# An antibody Fv against a DUF2703 domain-containing protein from Nitrospinaceae

Target sequence (residues written without a prefix): MKIEFLYFKDCPGYLSTLHSLEKITADLSPRTTIEKIEITSEKQARQYRFLGSPSIRINGRDIEGGEEDLEYGLKCRIYSETGSGMPSEKLIRQALQAAGK

Starting Fv (heavy chain H: and light chain L:, each numbered sequentially): VH: EVQLVESGGGVVQPGGSLRLSCAASGFTLRSAYMSWIRQAPGKGLEWVSGIYGGGSKIYYRDSVKGRFTISRDNSRKTLYLQMNSLRAEDTAVYYCARTLDRRTYSLKLDYWGQGTTVTVSS VL: DIVMTQTPLSLPVTPGEPASISCRSNQDLQLSNGNNQLEWYLQKPGQSPRLLIYKASNRYSGVPDRFSGSGAGTDFTLRISRVEAEDVGVYYCMQGFIVRHTFGQGTKVDIK

Predicted complex (target, then binder):
């Protein structure tokens, strides 16, 4: 299992999201490491197909899905489930559980 | 110059339908969070619906889910609100409003249209 | 839902005097970077609402400096240091924490 955490530091939800991801990963998959990827430019955002900060990918798939419908860029994102810049712990947990099967 | 101009309001009987339009200019519509906010006569402001992310992220107030549909046409720079099964409590002035934030996460509504009036009466 | 409660609902004022409006949220609006996601709007008679203050304390472009916002977490205040006749209208707080916006009931500011 490969976990990537992509972020742009000007978007305020990434720290709390990272803490949630680390906590849930330690609970469900304690031997898995999280690759943290800071996005600092529009060029890098296009290279990584960055949907906005924060993003979590498990085995290359975004935890919310639907990335084809979103604009790439150096930006903050809004999660559909929460209507905010942060995914819920439920969404993170469900994505990790699905990947563990 | 940023401009938002609503149209399509009118008088309709309960159970009827109307389609509101919001013509947008002076910014890239697909990059914005666009909202409909309404105000019943003599009452306060009430958020109704919003659309973001190329049109894939859509939100509704619970009282309008299943009856109202928000959409947008980015090439025509127009936001829409299709209102079906209208009720007396839907009587209001409807505003479209904009949030344009890419890098700092702000959901402020920095531009509002002039509003269009919807009256639902027998 | 995030519930926003304004007090007072009606505020008669004398020009030149200060005025203060309170807004309370049932939920913490502060993000981890310290930003409070709370906005203030003014709707003058016969007009659309206009943004005054964002992130609790930042004046929007073109807003006179007699308007100021303060507060954090769940309790916020809009202050007008010296009310002018053109400041009459209804003031609304709004949470900008999530996209499903909710407004306070409004505070009608009128000249005595």
């Amino acid at each position: 299992m490969k976990i990537e955490f992509l972020y742009f530091k000007d978007c305020p939800g990434y720290l709390s999201t990272l803490h949630s991801l680390e906590k849930i990963t330690a609970d469900l998959s304690p031997r898995t490491t999280i690759e943290k990827i800071e996005i600092t430019s529009e060029k890098q955002a296009r290279q990584y197909r960055f949907l906005g900060s924060p993003s979590i990918r498990i085995n290359g798939r975004d935890i919310e899905g639907g990335e084809e419908d979103l604009e790439y860029g150096l930006k903050c994102r809004i999660y559909s489930e929460t209507g905010s810049g942060m995914p819920s712990e439920k969404l993170i947990r469900q994505a990790l559980q699905a990947a563990g099967k | 110059e940023v401009q938002l101009v609503e149209s399509g309001g009118g008088v309709v009987q309960p159970g009827g339908s109307l389609r509101l339009s919001c013509a947008a200019s002076g910014f890239t519509l697909r990059s914005a969070y666009m909202s409909w906010i309404r105000q019943a006569p003599g009452k306060g402001l009430e958020w109704v619906s919003g659309i973001y992310g190329g049109g894939s992220k859509i939100y509704y107030r619970d009282s309008v889910k299943g009856r109202f549909t928000i959409s947008r046409d980015n090439s025509r720079k127009t936001l829409y609100l299709q209102m079906n099964s209208l009720r007396a409590e839907d009587t209001a002035v409807y505003y479209c409003a904009r949030t344009l934030d890419r890098r700092t996460y702000s959901l402020k509504l920095d531009y509002w249209g002039q509003g269009t009036t919807v009256t639902v009466s027998s | 839902d995030i519930v926003m409660t304004q007090t007072p609902l009606s505020l008669p004022v004398t020009p030149g005097e200060p005025a203060s409006i309170s807004c309370r949220s049932n939920q913490d609006l502060q993000l981890s970077n310290g930003n409070n996601q709370l906005e203030w709007y003014l709707q003058k008679p016969g007009q659309s609402p206009r943004l005054l203050i964002y992130k609790a304390s930042n004046r929007y472009s073109g807003v006179p400096d007699r308007f100021s916002g303060s507060g954090a977490g769940t309790d916020f205040t809009l202050r007008i240091s010296r009310v002018e006749a053109e400041d009459v209208g209804v003031y609304y707080c709004m949470q900008g924490f999530i996209v499903r916006h909710t407004f306070g009931q409004g505070t009608k500011v009128d000249i005595k």

All structures and outcomes below are computed, so they are plausible predictions that no measurement has verified.

## The CDR-H3 loop and its neighbours

Q: What is the expected effect of H:R103H on binding?

A: It is expected to diminish binding greatly. In CDR-H3, H:R103 lies against target F8 and L74 and forms a salt bridge with E42. With histidine, the complex cannot be modelled reliably. This shorter, mostly neutral side chain probably cannot match arginine's reach and charge.

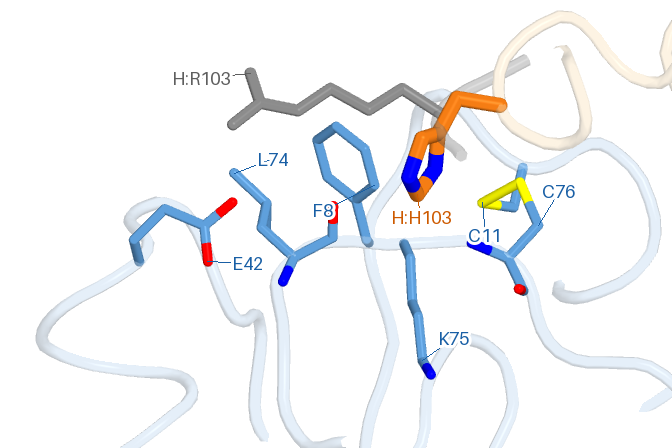
H:R103H overlaid on the earlier pose near target F8, E42 and L74, with the old side chain gray, the new one orange and target residues blue. Here and below, any dashes link polar atoms that lie close in one sampled model; the description keeps to bonds found in a majority of the models.

Q: Do H:Y52N and H:Y105H together improve or worsen binding?

A: They are predicted to worsen it sharply. H:Y52 in CDR-H2 touches target I78, while H:Y105 in CDR-H3 covers P12, C76, S84 and G85. The variant finds no dependable binding arrangement. Smaller, more polar side chains may cover these surfaces poorly, though the step cannot separate the two replacements.

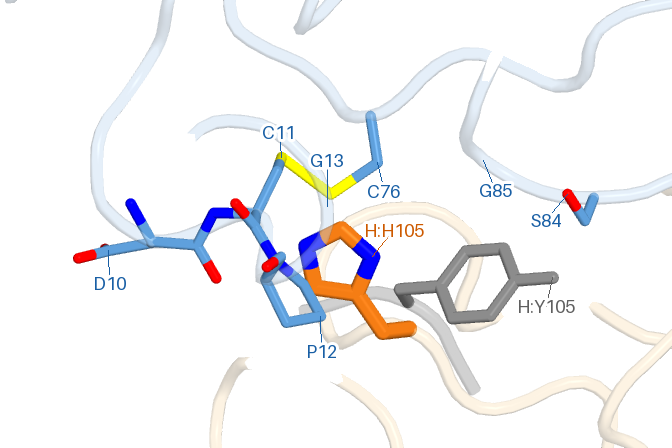
H:Y105H overlaid on the earlier pose beside target P12, C76, S84 and G85.

Q: Is binding impaired by H:T104S with L:V99P?

A: Yes, severely, in the prediction. H:T104 only grazes target D10 and C76, but L:V99 in CDR-L3 rests on I78 and G83 and shares a backbone hydrogen bond with G83. The variant's placement is uncertain. Proline lacks an amide hydrogen and restricts the backbone, so it could disturb that pairing, although the serine may also contribute.

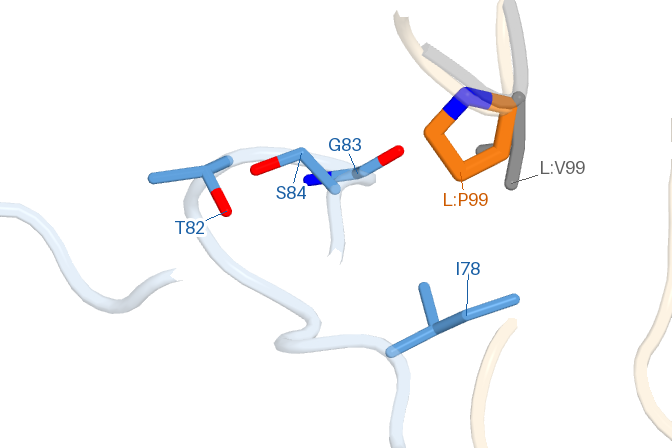
L:V99P overlaid on the earlier pose near target I78 and G83.

## Around target P12

Q: How are H:T104V and L:S32T expected to affect binding?

A: They are expected to weaken it greatly. L:S32 in CDR-L1 hydrogen-bonds to the backbone of target P12, and H:T104 is a marginal contact. Threonine keeps the hydroxyl at L:32 and valine keeps the shape at H:104, yet no trustworthy complex emerges. The contacts do not explain so large a loss.

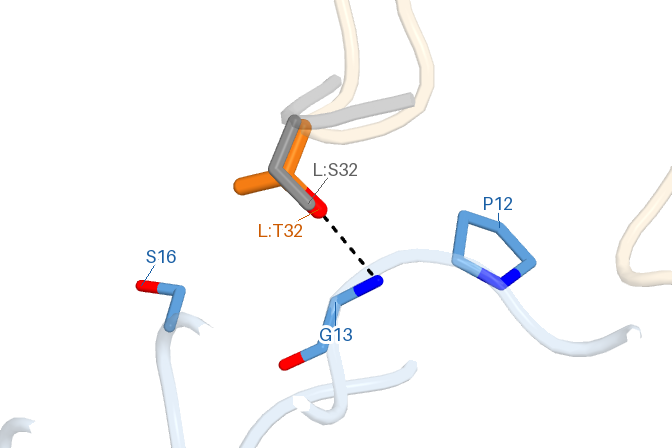
L:S32T beside target P12, G13 and S16.

Q: Does combining H:Y105L with L:F97Y strengthen or weaken binding?

A: The combination is predicted to weaken it severely. L:F97 in CDR-L3 merely brushes target S84, whereas H:Y105 covers P12, C76, S84 and G85. Again the Fv cannot be placed with confidence. Leucine may be a poor substitute for a broad, flat ring, but the added hydroxyl at L:97 is not tested separately.

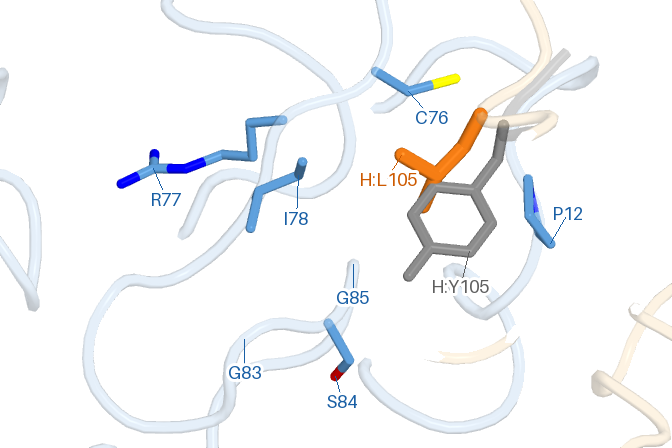
H:Y105L among target P12, C76, S84 and G85.

## The acidic loop around target E68

Q: Is binding impaired by H:R30Q with H:S56H?

A: No, predicted binding is about the same. In CDR-H1, glutamine gives up the salt bridge from H:R30 to target E71. In CDR-H2, histidine reaches E68 where serine had no steady partner. H:Y59 also gains a hydrogen bond to the Y79 backbone, and H:Y105 meets I78. Gains may offset the loss, or the bridge may matter little. The starting design remains the incumbent.

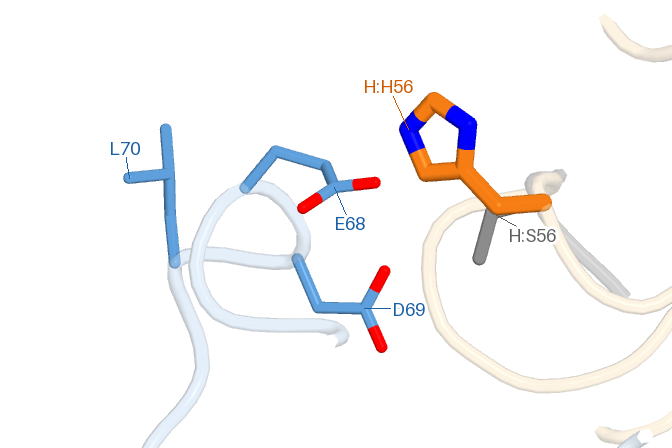
H:S56H near target E68, D69 and L70.

Q: What effect should we expect from H:G55R?

A: It is expected to enhance binding greatly, and it becomes the incumbent. The CDR-H2 glycine had no lasting contact, whereas H:R55 hydrogen-bonds to target E68 through its own backbone. Next door, H:S56 gains hydrogen bonds to E68 and S80, and H:Y33 takes over from H:Y52 against I78.

Positive charge suits this acidic stretch, but the arginine forms no modelled salt bridge. The benefit may come largely from reseating the loop.

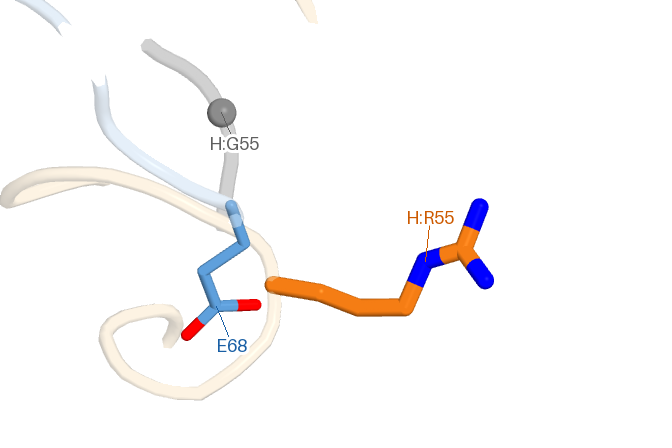
H:G55R near target E68, with the old binder overlaid on the new pose.

## The CDR-H3 contacts

Q: Does H:R103V improve or worsen binding?

A: It is predicted to worsen it. Valine still touches target F8 but loses L74, a hydrogen bond to the L74 backbone and the E42 salt bridge. H:Y105 gains a bond to the G85 backbone but leaves I78. Together with the histidine result, this suggests that a long, positively charged side chain fits H:103 better.

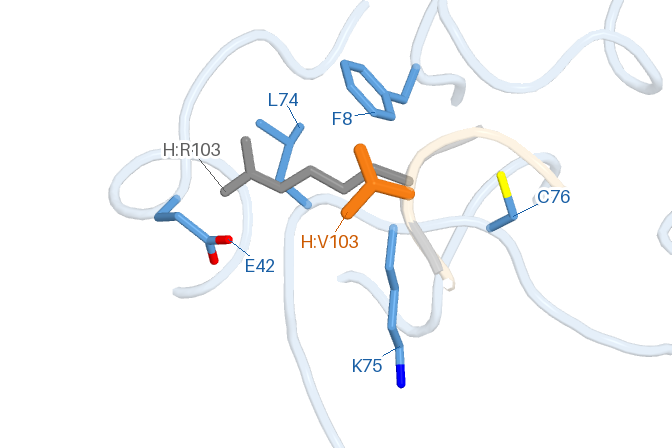
H:R103V near target F8, E42 and L74.

Q: Is binding impaired by H:R102P with L:I98T?

A: Yes, the predicted loss is large. H:R102 forms a salt bridge with target E71, lies against K75 despite their like charges, and pairs backbone to backbone with C76. Proline loses all of this and touches I78 instead. In CDR-L3, threonine loosens the contact that L:I98 made with G83. H:S56 also loses its bonds to E68 and S80. Disrupted backbone pairing is a plausible cause, though not an isolated one.

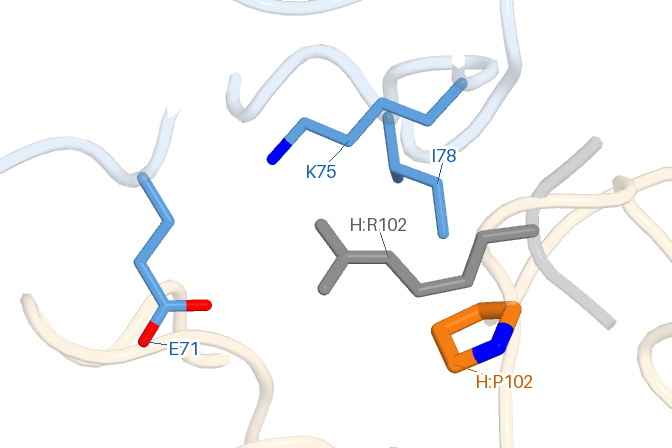
H:R102P near target E71, K75 and I78.

Q: What is the expected effect of H:R55Q with H:Y105D?

A: Binding is expected to fall sharply. The incumbent bonds to target E68 through the H:R55 backbone and lays H:Y105 over P12, I78, S84 and G85. The variant yields no reliable complex. Glutamine could in principle keep a backbone bond, while a small, charged aspartate seems ill suited to the tyrosine's uncharged patch. Either replacement may contribute.

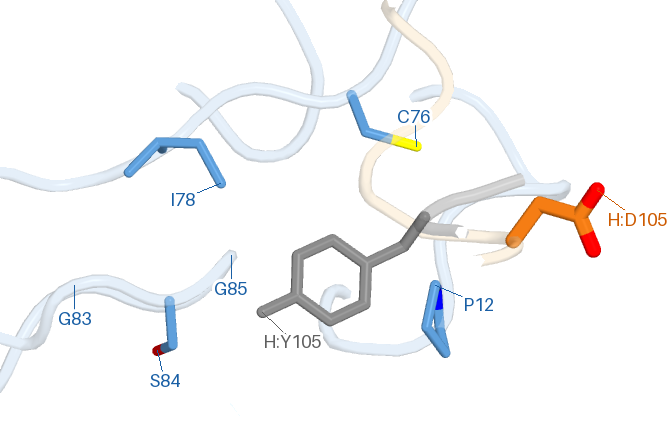
H:Y105D overlaid on the earlier pose beside target P12, I78, S84 and G85.

## Target I78 and the surrounding loops

Q: Does H:Y33I help or hurt binding?

A: It is predicted to hurt. H:Y33 in CDR-H1 sits against target I78, which isoleucine scarcely reaches. H:Y52 returns to I78 and H:Y105 bonds to the G85 backbone, but L:V99 loses its packing against I78 and G83. Hydrophobicity alone seems insufficient here, and the tyrosine's size and shape probably matter.

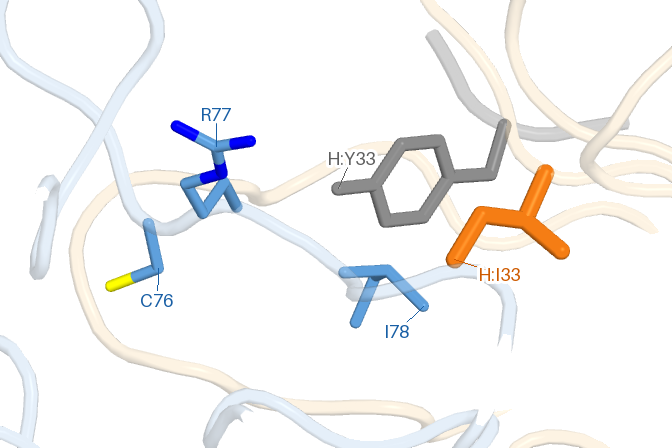
H:Y33I beside target C76, R77 and I78.

Q: Is binding impaired by H:R55N with H:R102Y?

A: Yes, greatly, in the model. Asparagine bonds to the backbone of target G66 in place of the contact with E68. Tyrosine only skims K75 and C76, losing the E71 salt bridge and the C76 backbone bond. H:S56 lets go of E68 and S80, and H:Y52 displaces H:Y33 at I78. Much of what arrived with H:G55R is undone, though the blame cannot be divided.

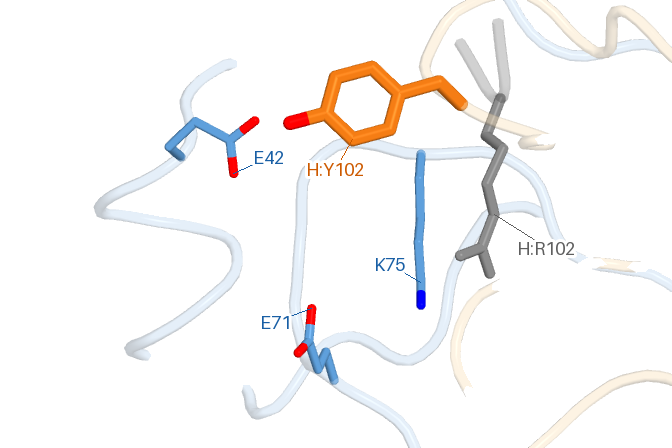
H:R102Y near target E42, E71 and K75.

Q: What should H:Y59L with H:Y105F do to binding?

A: They are expected to diminish it. H:Y59 in CDR-H2 hydrogen-bonds to the backbone of target S80 and rests on G83, but leucine hardly meets either. Nearby H:K57 loses its packing against I78 and S80. Phenylalanine keeps the contacts of H:Y105 and adds C76. This points toward H:59 as the cause, without showing that H:Y105F alone is harmless.

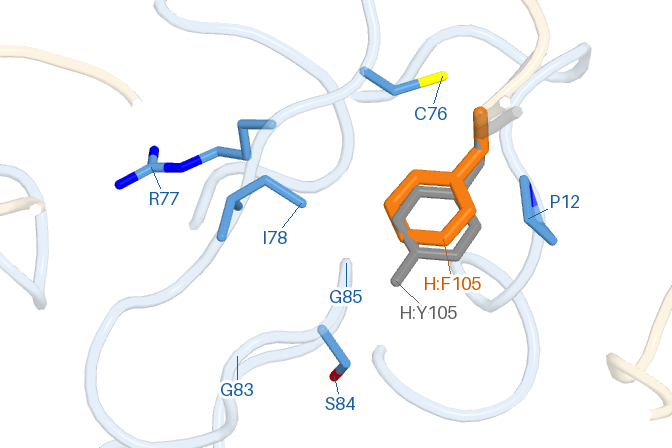
H:Y105F among target P12, C76, I78, S84 and G85.

Q: Do H:Y33E and H:G53L improve or worsen binding?

A: They are predicted to worsen it greatly. H:Y33 covered target I78 and H:G53 in CDR-H2 just brushed D69, but neither new residue holds a steady contact. H:S56 loses its bonds to E68 and S80, and H:R103 its bond to L74. Glutamate is a poor chemical partner for I78, and leucine may disturb a loop shaped around glycine.

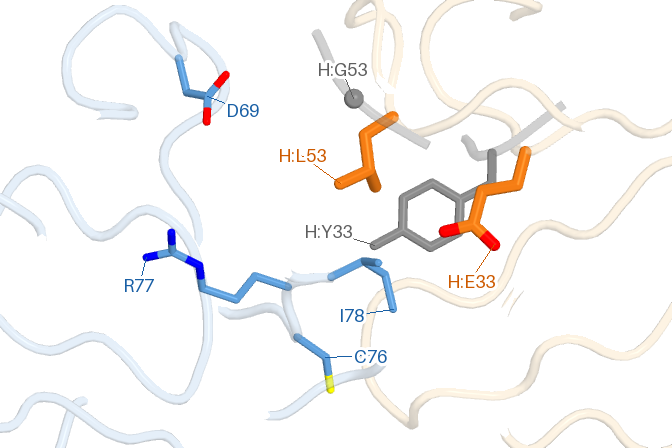
H:Y33E and H:G53L near target D69, C76, R77 and I78.

Q: Is binding impaired by H:G53A with H:Y59R?

A: Yes, predicted binding drops steeply. Alanine trades a faint contact with target D69 for one with L70. Arginine keeps the bond to the S80 backbone, packs against that residue and adds a bond to the E81 backbone, but leaves G83. The bonds from H:S56 to E68 and H:R103 to L74 disappear. They also vanished in the previous step, hinting that H:53 tolerates a side chain poorly, although neither step changes it alone.

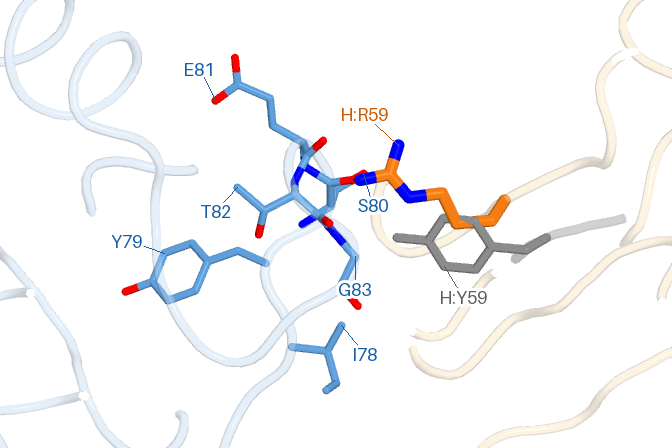
H:Y59R near target S80, E81 and G83.

Q: What is the expected effect of H:Y33H with H:R102Q?

A: They are expected to weaken binding. Histidine keeps a ring against target I78. Glutamine preserves the C76 backbone bond but loses the E71 salt bridge and the contact with K75. H:Y59 gains a bond to the Y79 backbone, while H:S56 loses those to E68 and S80. Retaining the C76 pairing may be why this loss is milder than in the steps with proline or tyrosine at H:102, though the accompanying replacements differ.

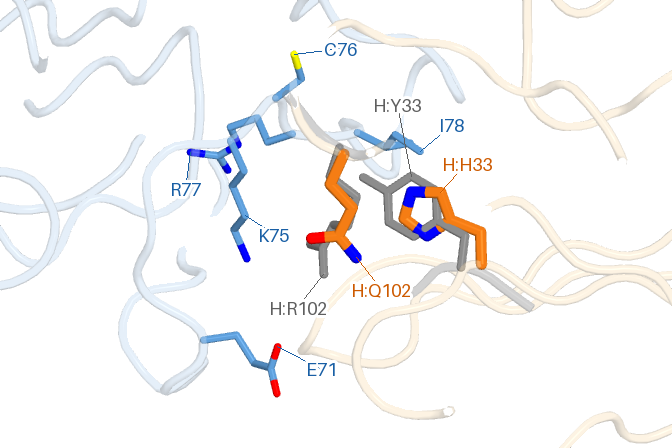
H:R102Q and H:Y33H near target E71, K75, C76 and I78.

## Target S80 and the helix after P12

Q: Do H:S56N and L:S32D improve or worsen binding?

A: They are predicted to improve it, and the pair becomes the incumbent. Asparagine gives up the bonds to target E68, keeps its backbone bond to S80 and now nestles against that residue. Aspartate exchanges the serine's bond to P12 for bonds to the backbone of G13, L15 and S16 and to the S16 side chain, and it fits closely against G13 and S16.

A carboxylate suits the start of a helix, where backbone amides lack partners. Such capping is a plausible source of the gain, but neither replacement is tested alone.

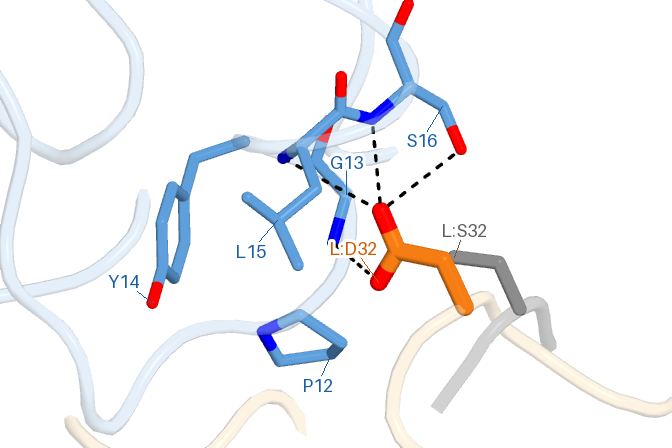
L:S32D beside target P12, G13, L15 and S16.

## What the target wants from a binder

The best design carries H:G55R, H:S56N and L:S32D. Its interface is modelled with confidence, and its predicted binding is far better than at the start.

Final sequence: VH: EVQLVESGGGVVQPGGSLRLSCAASGFTLRSAYMSWIRQAPGKGLEWVSGIYGGRNKIYYRDSVKGRFTISRDNSRKTLYLQMNSLRAEDTAVYYCARTLDRRTYSLKLDYWGQGTTVTVSS VL: DIVMTQTPLSLPVTPGEPASISCRSNQDLQLDNGNNQLEWYLQKPGQSPRLLIYKASNRYSGVPDRFSGSGAGTDFTLRISRVEAEDVGVYYCMQGFIVRHTFGQGTKVDIK

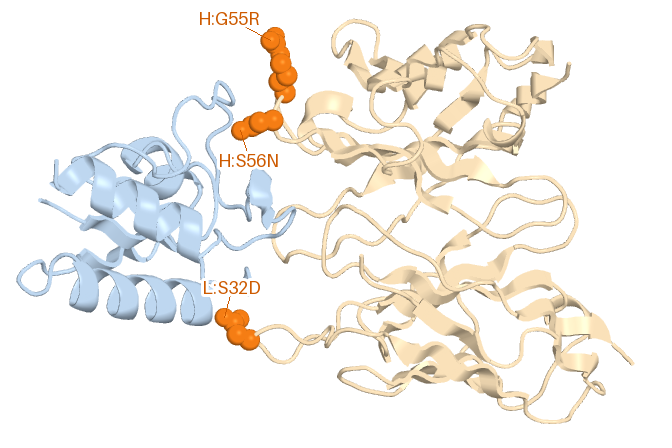
The final complex, with the target pale blue, the binder pale orange and the side chains that differ from the start as orange spheres.

The predictions favor covering target P12, I78 and G83 with rings and nonpolar side chains: tyrosines at H:33, H:59 and H:105, supported by L:L31, L:I98 and L:V99. They also favor hydrogen bonds to exposed target backbone, from H:R102 to C76, L:V99 to G83, H:Y59 to Y79 and S80, and L:D32 to the start of the helix. L:N33 adds contact at P12, and H:N56 at S80.

Long, basic side chains suit the acidic regions, with H:K57 bridging to E64 and E67 and H:R102 to E71. Arginine is also preferred at H:55 and H:103, where single replacements give the clearest evidence. Contacts do not fully explain that preference, since in the final model H:R55 has no steady partner and H:R103 retains only L74.

The predictions disfavor shortening H:R103 or putting isoleucine at H:33. With less certainty, because the replacements come in pairs, they also disfavor non-aromatic residues at H:59, small or polar ones at H:105, a side chain at H:53, changes to H:T104, loss of arginine at H:102, and proline where the binder's backbone pairs with the target's.